# Exploring a nanobody interface with a Bacillaceae regulatory protein

The target is a regulatory protein from Bacillaceae, or possibly one domain of it. The site is mostly helical, with some adjoining loop residues.

Target sequence: MEKFQTDTHLHMPDLLFVRFCEEEYKVNRGVYNTVEKWFYDQEVHNILQRREAILSFFLFVRTCQKSDGKIKFGHGGLTQLLKKFWCQYKVAQ

Starting nanobody: EVQLVESGGGLVQAGESLRLSCAASGSISSAYAVGWYRQPPGKQREGVAAILMFNFIIYAESVKGRFAISKANAKNTVYLQMNSLRPEDTAVYYCKVIKGRGDYWGQGTQVTVSS

Structure prediction before any mutation:
Amino acid sequence: MEKFQTDTHLHMPDLLFVRFCEEEYKVNRGVYNTVEKWFYDQEVHNILQRREAILSFFLFVRTCQKSDGKIKFGHGGLTQLLKKFWCQYKVAQ
Amino acid sequence: EVQLVESGGGLVQAGESLRLSCAASGSISSAYAVGWYRQPPGKQREGVAAILMFNFIIYAESVKGRFAISKANAKNTVYLQMNSLRPEDTAVYYCKVIKGRGDYWGQGTQVTVSS
């Protein structure tokens, strides 16, 4: 069973999970809410699956940076990043 | 802190294969992500392949179907199998590990593909 450290994060109460994402990935509440709603609209309705997608997305952005991996979400680029992520992620599911 | 050492680079001809290894000084089983990046001559470093949490694997479009990333947690090692190599794959290849809030990089290994 390969669900160690990540299971702890997935099963947090909602507020703690949101704060974990904000602190770990340096995103504000608005960015988090946009990402969470986006996956819900992609029919990811199970809360644990949606949290997996959220964490995977933030890591995807961090791993795709051409600089030192610090995530910055300014404006209109977030939806483009979500679409690029989703094309790869849904195939992997 | 995690220290990373890449190996397996070298000079090969187009169409040949190479396998890169990245040995980590600490456990990678708790890492958020492990991956390979490359810097072609005169260009910016770019992502090649990564294994993220939940075994989500991503590849750069230019290497899909030719490269395969894997890891052996028991050996604290990340691999990149590179098949059907092209001159465009010529670059310094870097291993990266994301653990906690830290991004850790190796020093790189040169891969040169001649036509």
């Amino acid at each position: 069973m390969e669900k160690f450290q990540t299971d702890t994060h997935l099963h947090m109460p909602d507020l703690l999970f949101v704060r974990f994402c904000e602190e770990e990935y340096k995103v504000n509440r608005g960015v988090y809410n946009t990402v969470e709603k986006w996956f819900y609209d992609q029919e990811v309705h199970n809360i644990l699956q949606r949290r997996e997608a959220i964490l995977s997305f933030f890591l995807f952005v961090r791993t795709c940076q051409k600089s030192d991996g610090k995530i910055k979400f300014g404006h209109g680029g977030l939806t483009q990043l979500l679409k690029k992520f989703w094309c790869q992620y849904k195939v992997a599911q | 802190e995690v220290q990373l050492v890449e190996s397996g680079g070298g000079l090969v001809q187009a169409g040949e294969s190479l396998r890169l290894s990245c040995a980590a000084s600490g456990s990678i089983s708790s890492a958020y992500a492990v991956g390979w990046y490359r810097q072609p001559p005169g260009k910016q470093r770019e992502g090649v392949a990564a294994i993220l949490m939940f075994n989500f694997i991503i590849y750069a479009e230019s290497v899909k179907g030719r490269f395969a990333i894997s890891k052996a947690n028991a050996k604290n090692t990340v691999y990149l199998q590179m098949n059907s190599l092209r001159p465009e794959d010529t670059a310094v290849y870097y291993c990266k590990v994301i653990k906690g809030r830290g991004d850790y990089w190796g020093q790189g290994t040169q891969v040169t593909v001649s036509s």

Numbering is sequential along each chain and follows no antibody scheme. No binder here has been made or tested: all structures and binding effects are computed. Each step makes one swap in the binder and compares it with the baseline, the best design so far.

## 1. Position 54, CDR2

We look at F to Y at position 54, and the predicted call is reduced binding. The binder's F54 packs against target T6, L10, E52 and L55, whereas the tyrosine variant has no reliable pose. The added hydroxyl may be hard to accommodate in this partly hydrophobic patch.

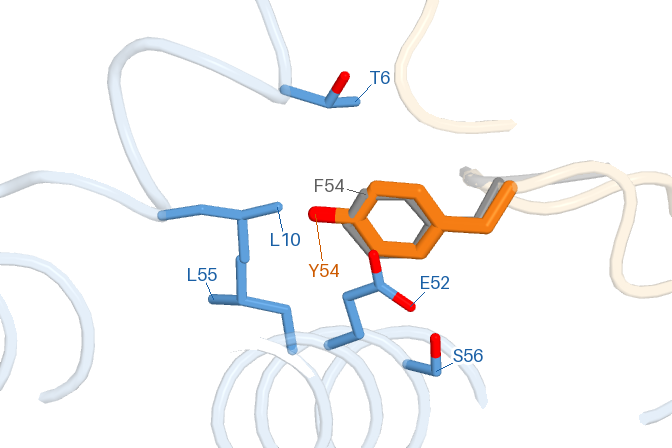
F to Y at position 54 near target T6, L10, E52 and L55, with the old side chain gray, the new one orange and target residues blue. These views use one predicted model apiece and draw its polar contacts as dashes; the discussion ignores those that don't recur across predictions.

## 2. Position 103, CDR3

With D to H at position 103, predicted affinity comes out far behind the baseline. The aspartate forms a salt bridge with target R62. Histidine has no negative charge to offer the arginine, which probably explains why the complex becomes uncertain.

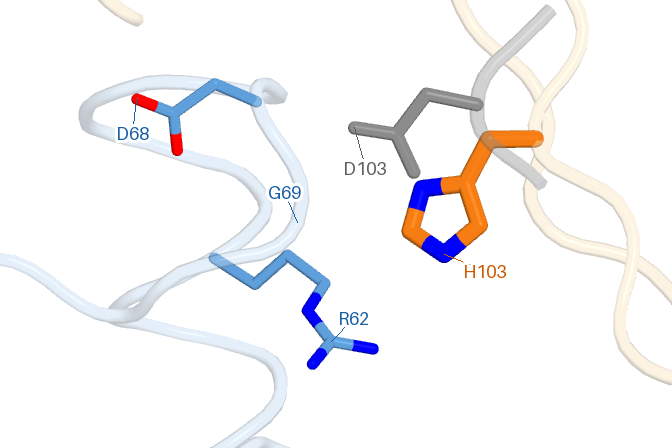
D to H at position 103 near target R62, D68 and G69.

## 3. Position 54, CDR2

Modeling suggests that, with F to G at position 54, the binder loses much of its affinity. Glycine removes the side chain resting on target T6, L10, E52 and L55, and may also loosen the loop. No convincing pose emerges.

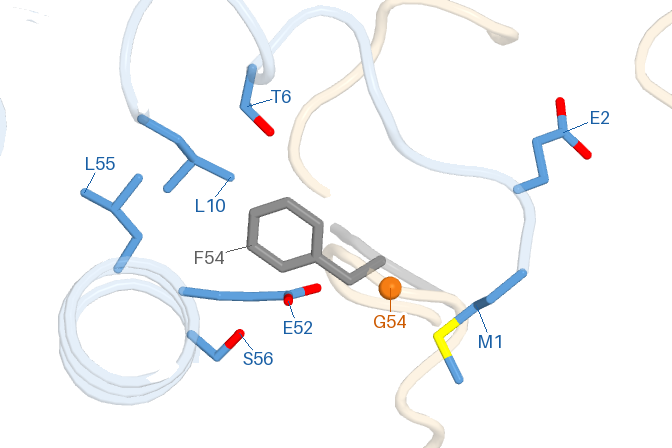
F to G at position 54 near target T6, L10, E52 and L55.

## 4. Position 54, CDR2

Predicted binding strength for V in place of F at position 54 is lower than the baseline's, and the binder's placement is doubtful. Valine is hydrophobic but short, so it probably cannot span the patch from target T6 to L55 as the ring does.

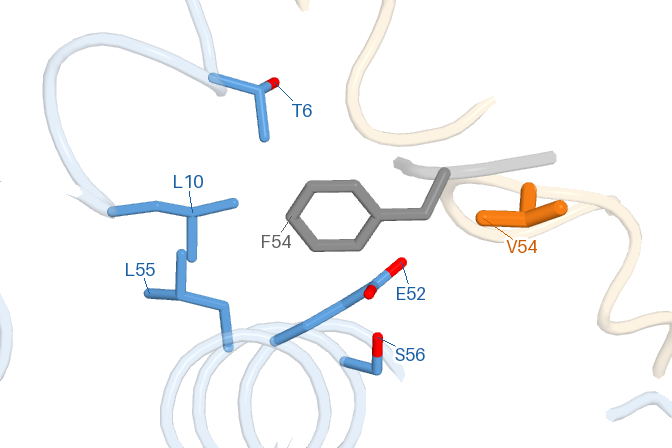
F to V at position 54 near target T6, L10, E52 and L55.

## 5. Position 30, CDR1

The expectation is that S to N at position 30 leaves binding about unchanged. Serine only grazes target Q5, and asparagine finds no lasting partner. Elsewhere, binder R101 is no longer close to the similarly charged target K26, with no evident benefit. The baseline stays.

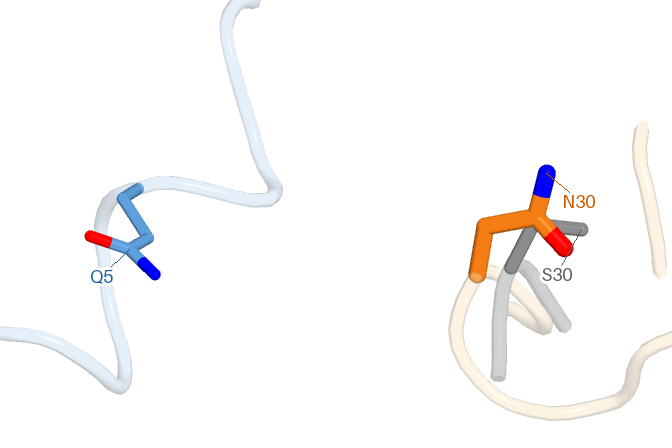
S to N at position 30 near target Q5.

## 6. Position 52, CDR2

As far as predicted binding goes, L to Q at position 52 is beneficial. Leucine packs against target L59 and F60. Glutamine keeps that packing and adds hydrogen bonds to target T63 and the backbone of target S56 and F60. Its amide seems to satisfy polar groups that leucine cannot, outweighing a lost contact between binder I58 and target Q88. Q52 joins the baseline.

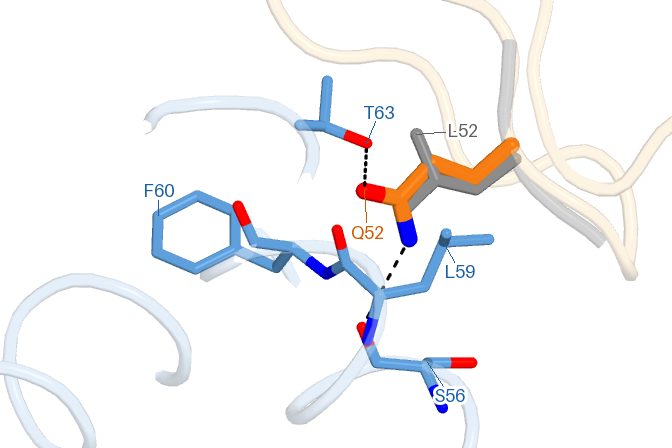
L to Q at position 52 near target S56, L59, F60 and T63.

## 7. Position 54, CDR2

For F to A at position 54, the predicted call is sharply reduced binding, with no trustworthy pose. A methyl group presumably covers little of the surface that phenylalanine meets on target T6, L10, E52 and L55. Alanine and glycine both fare worse than valine or tyrosine, suggesting that bulk matters here.

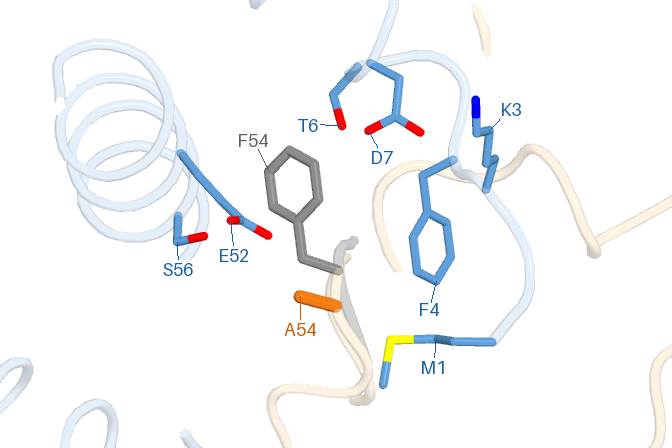
F to A at position 54 near target T6, D7, E52 and S56.

## 8. Position 58, CDR2

With I to A at position 58, computed affinity falls far behind the baseline. Isoleucine leans on target F60, and alanine is probably too short to reach that ring. The variant does not settle into a credible complex.

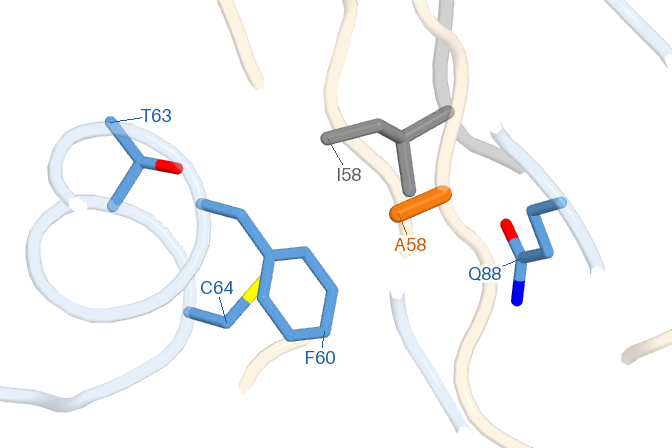
I to A at position 58 near target F60, T63 and Q88.

## 9. Position 102, CDR3

Modeling suggests that the binder roughly retains its affinity with G to W at position 102. Despite its size, tryptophan merely brushes target R62, as glycine does. Binder I98 loses its packing on target L59 and R62, and binder S29 on target E2, without an apparent net cost. The swap is not kept.

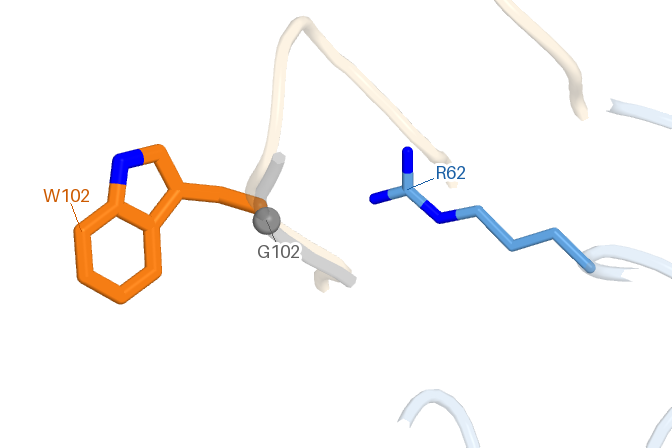
G to W at position 102 near target R62.

## 10. Position 56, CDR2

Computed binding strength for F to L at position 56 is lower than the baseline's. Phenylalanine lies against target F85, Q88, Y89 and A92, while leucine reaches only F85 and Q88. The smaller side chain seems to underfill this aromatic patch. Binder S29 also loses contact with target E2.

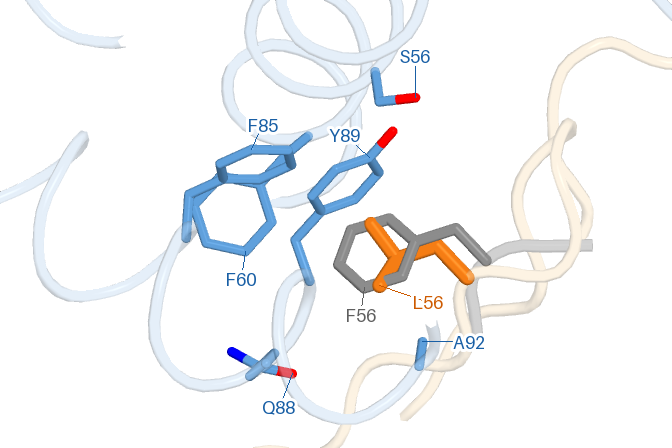
F to L at position 56 near target F85, Q88, Y89 and A92.

## 11. Position 58, CDR2

The forecast is that I to H at position 58 strengthens binding. Histidine packs on target F60, as isoleucine does, and adds a hydrogen bond to target T63. The backbone of binder Y59 also gains one to target Q88.

There is a trade: binder Q52 gives up its hydrogen bond to T63, and binder S29 leaves target E2. On balance, a ring that can both pack and hydrogen-bond appears to suit this spot. H58 is carried forward with Q52.

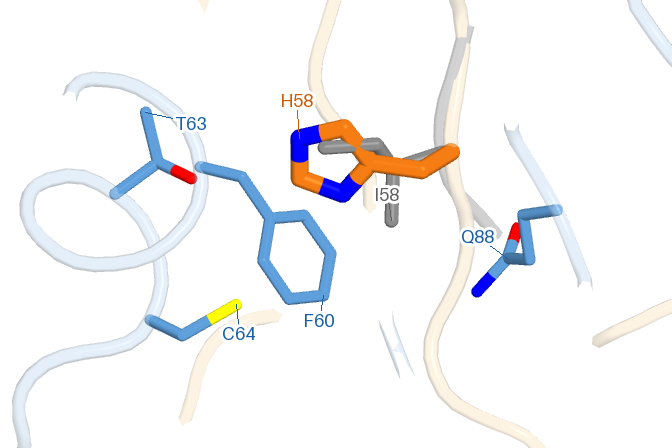
I to H at position 58 near target F60, T63 and Q88.

## 12. Position 96, CDR3

For predicted binding, K to Q at position 96 is highly detrimental, leaving no dependable pose. The lysine makes only glancing contact with target R62, so its interface contacts do not explain the loss. It might instead support the shape of CDR3.

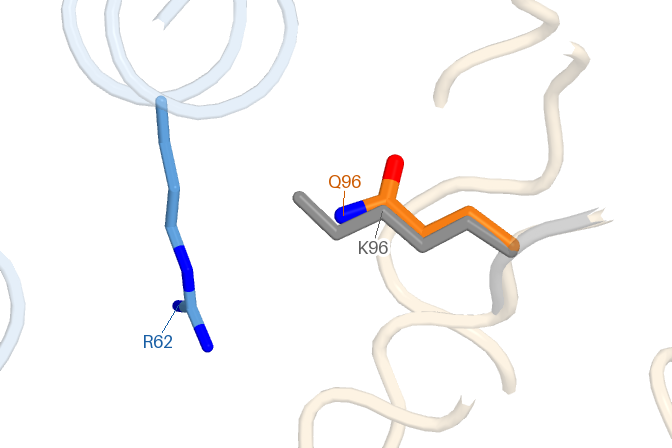
K to Q at position 96 near target R62, with the variant laid onto the earlier design's pose.

## 13. Position 31, CDR1

For A to M at position 31, the predicted call is enhanced binding. Alanine just skims target F4, and methionine has no persistent target contact. Elsewhere, the backbone of binder G100 gains a hydrogen bond to target R62. The benefit may be indirect, since methionine's own contacts cannot account for it. M31 enters the baseline.

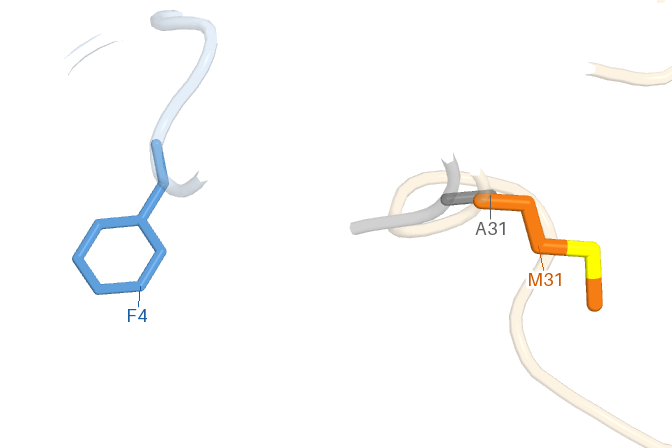
A to M at position 31 near target F4.

## 14. Position 32, CDR1

With Y to W at position 32, predicted affinity comes out behind the baseline. Tyrosine packs on target E24 and L59 and hydrogen-bonds to E24. Tryptophan extends the packing to target F20 and Y25 but loses that bond. Binder Y37 also stops packing on target T63, and binder F56 on target A92, so the larger ring may nudge the interface out of place.

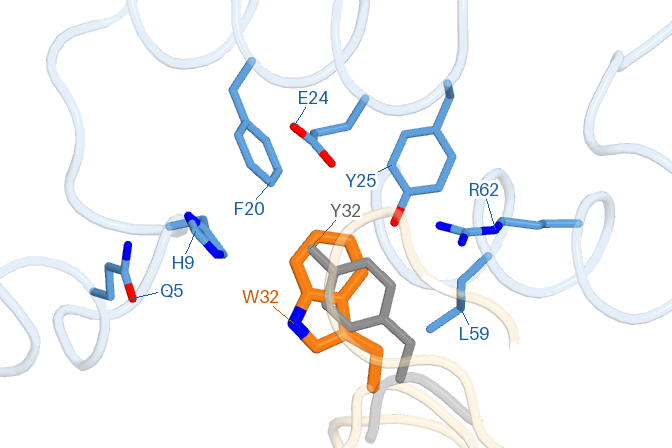
Y to W at position 32 near target F20, E24, Y25 and L59.

## 15. Position 100, CDR3

Modeling suggests that affinity holds about steady with G to P at position 100. Glycine's backbone hydrogen bond to target R62 disappears, and proline sits only lightly against target E24. Binder R101 also loses its salt bridge to E24 and its backbone bond to R62. The contacts do not explain why this costs so little. The baseline keeps glycine.

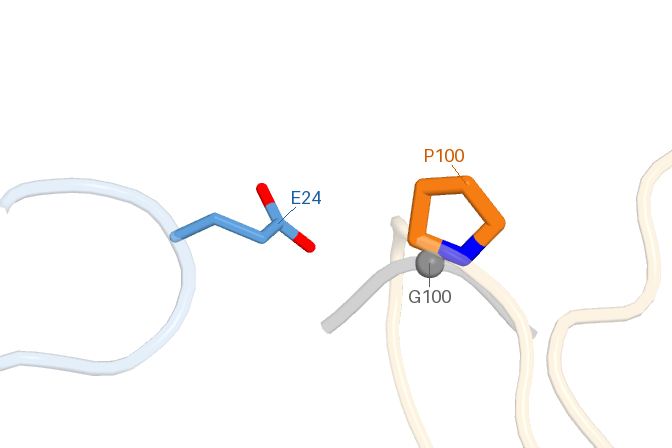
G to P at position 100 near target E24.

## 16. Position 56, CDR2

Predicted binding strength for F to V at position 56 is far below the baseline's, and the pose is unresolved. Phenylalanine here contacts target F60 as well as F85, Q88, Y89 and A92. Valine is shorter than leucine and loses more, consistent with a patch that needs a broad side chain.

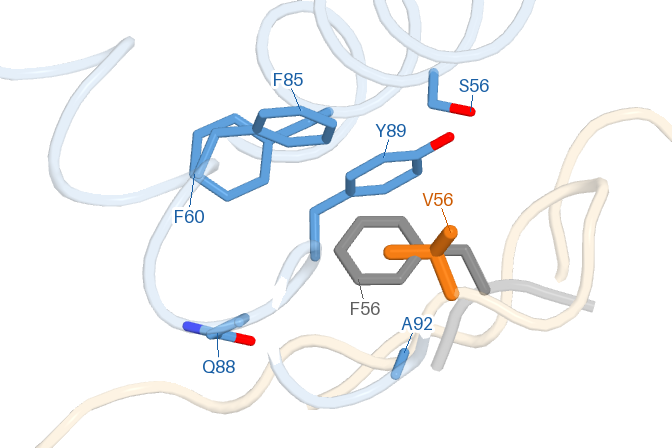
F to V at position 56 near target F60, F85, Q88, Y89 and A92.

## 17. Position 103, CDR3

On the present baseline, D to H at position 103 is expected to weaken binding greatly, as in step 2. The aspartate's salt bridge to target R62 is again removed, and no reliable pose results. The swaps adopted since then apparently cannot replace that charge pair.

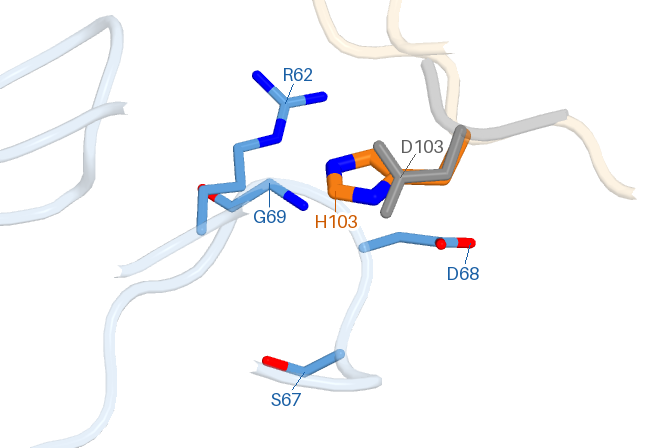
D to H at position 103 near target R62, S67, D68 and G69, with the variant laid onto the earlier design's pose.

## 18. Position 58, CDR2

As far as modeled binding goes, H to V at position 58 is detrimental. Valine still packs on target F60 but cannot make histidine's hydrogen bond to target T63, and binder I98 loses its packing on T63 too. As with isoleucine, hydrophobic contact alone seems to meet only part of this site's needs.

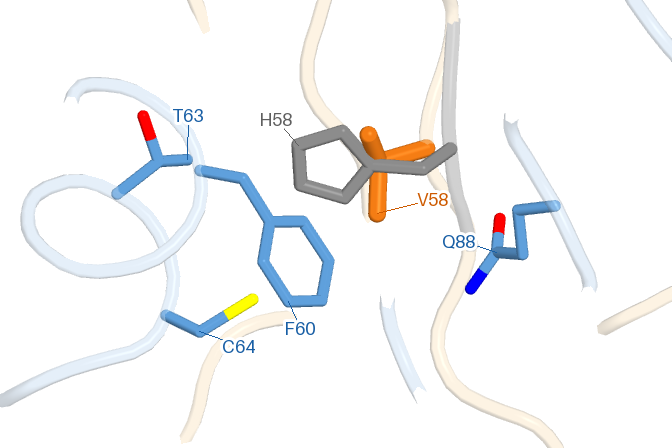
H to V at position 58 near target F60, T63 and Q88.

## 19. Position 53, CDR2

For M to L at position 53, the predicted call is little change in binding. Methionine packs on target T6, and leucine touches both T6 and L59. Either similarly sized hydrophobic side chain seems adequate, and the baseline keeps methionine.

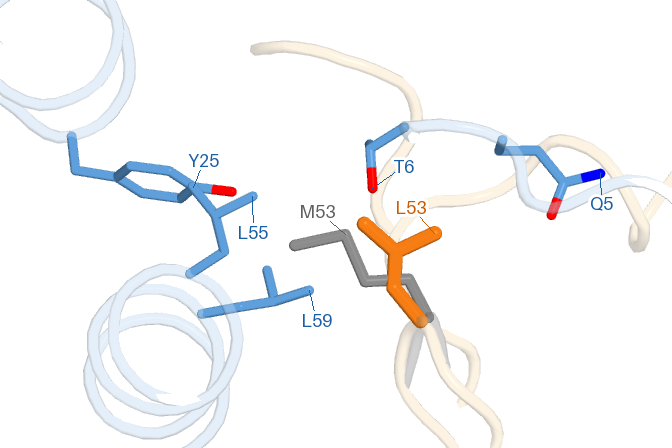
M to L at position 53 near target T6 and L59.

## The resulting design

The best design overall carries L to Q at position 52, I to H at position 58 and A to M at position 31. It is predicted to bind far better than the starting nanobody, with a confidently modeled interface.

Final sequence: EVQLVESGGGLVQAGESLRLSCAASGSISSMYAVGWYRQPPGKQREGVAAIQMFNFIHYAESVKGRFAISKANAKNTVYLQMNSLRPEDTAVYYCKVIKGRGDYWGQGTQVTVSS

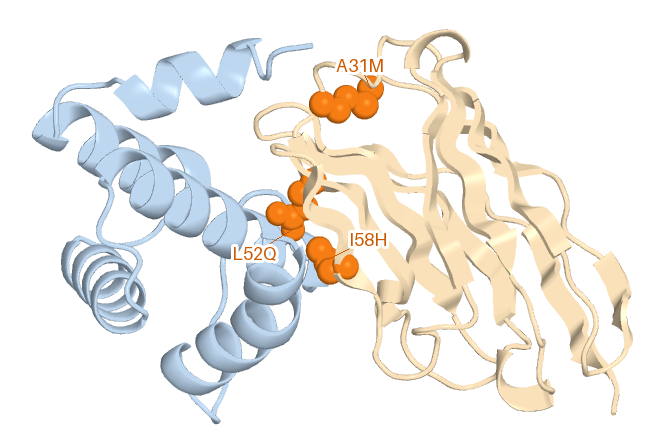
The whole final complex, with the target pale blue, the binder pale orange and side chains that differ from the start as orange spheres.

## What this target wants from a binder

The predictions favor phenylalanine at binder positions 54 and 56, the first against target T6, L10, E52 and L55, the second against target F60, F85, Q88, Y89 and A92. Around target F60 and T63, they favor side chains that both pack and hydrogen-bond: glutamine at binder position 52 and histidine at 58.

They also favor binder D103 paired with target R62, and binder Y32 hydrogen-bonded to target E24. Binder K96 and M31 are preferred for reasons their contacts leave unclear. Binder positions 30, 53, 100 and 102 appear more forgiving, though each has seen only one alternative.

In these models, the swaps to avoid are smaller side chains at binder positions 54, 56 and 58, tyrosine at 54, tryptophan at 32, glutamine at 96 and histidine in place of the acid at 103.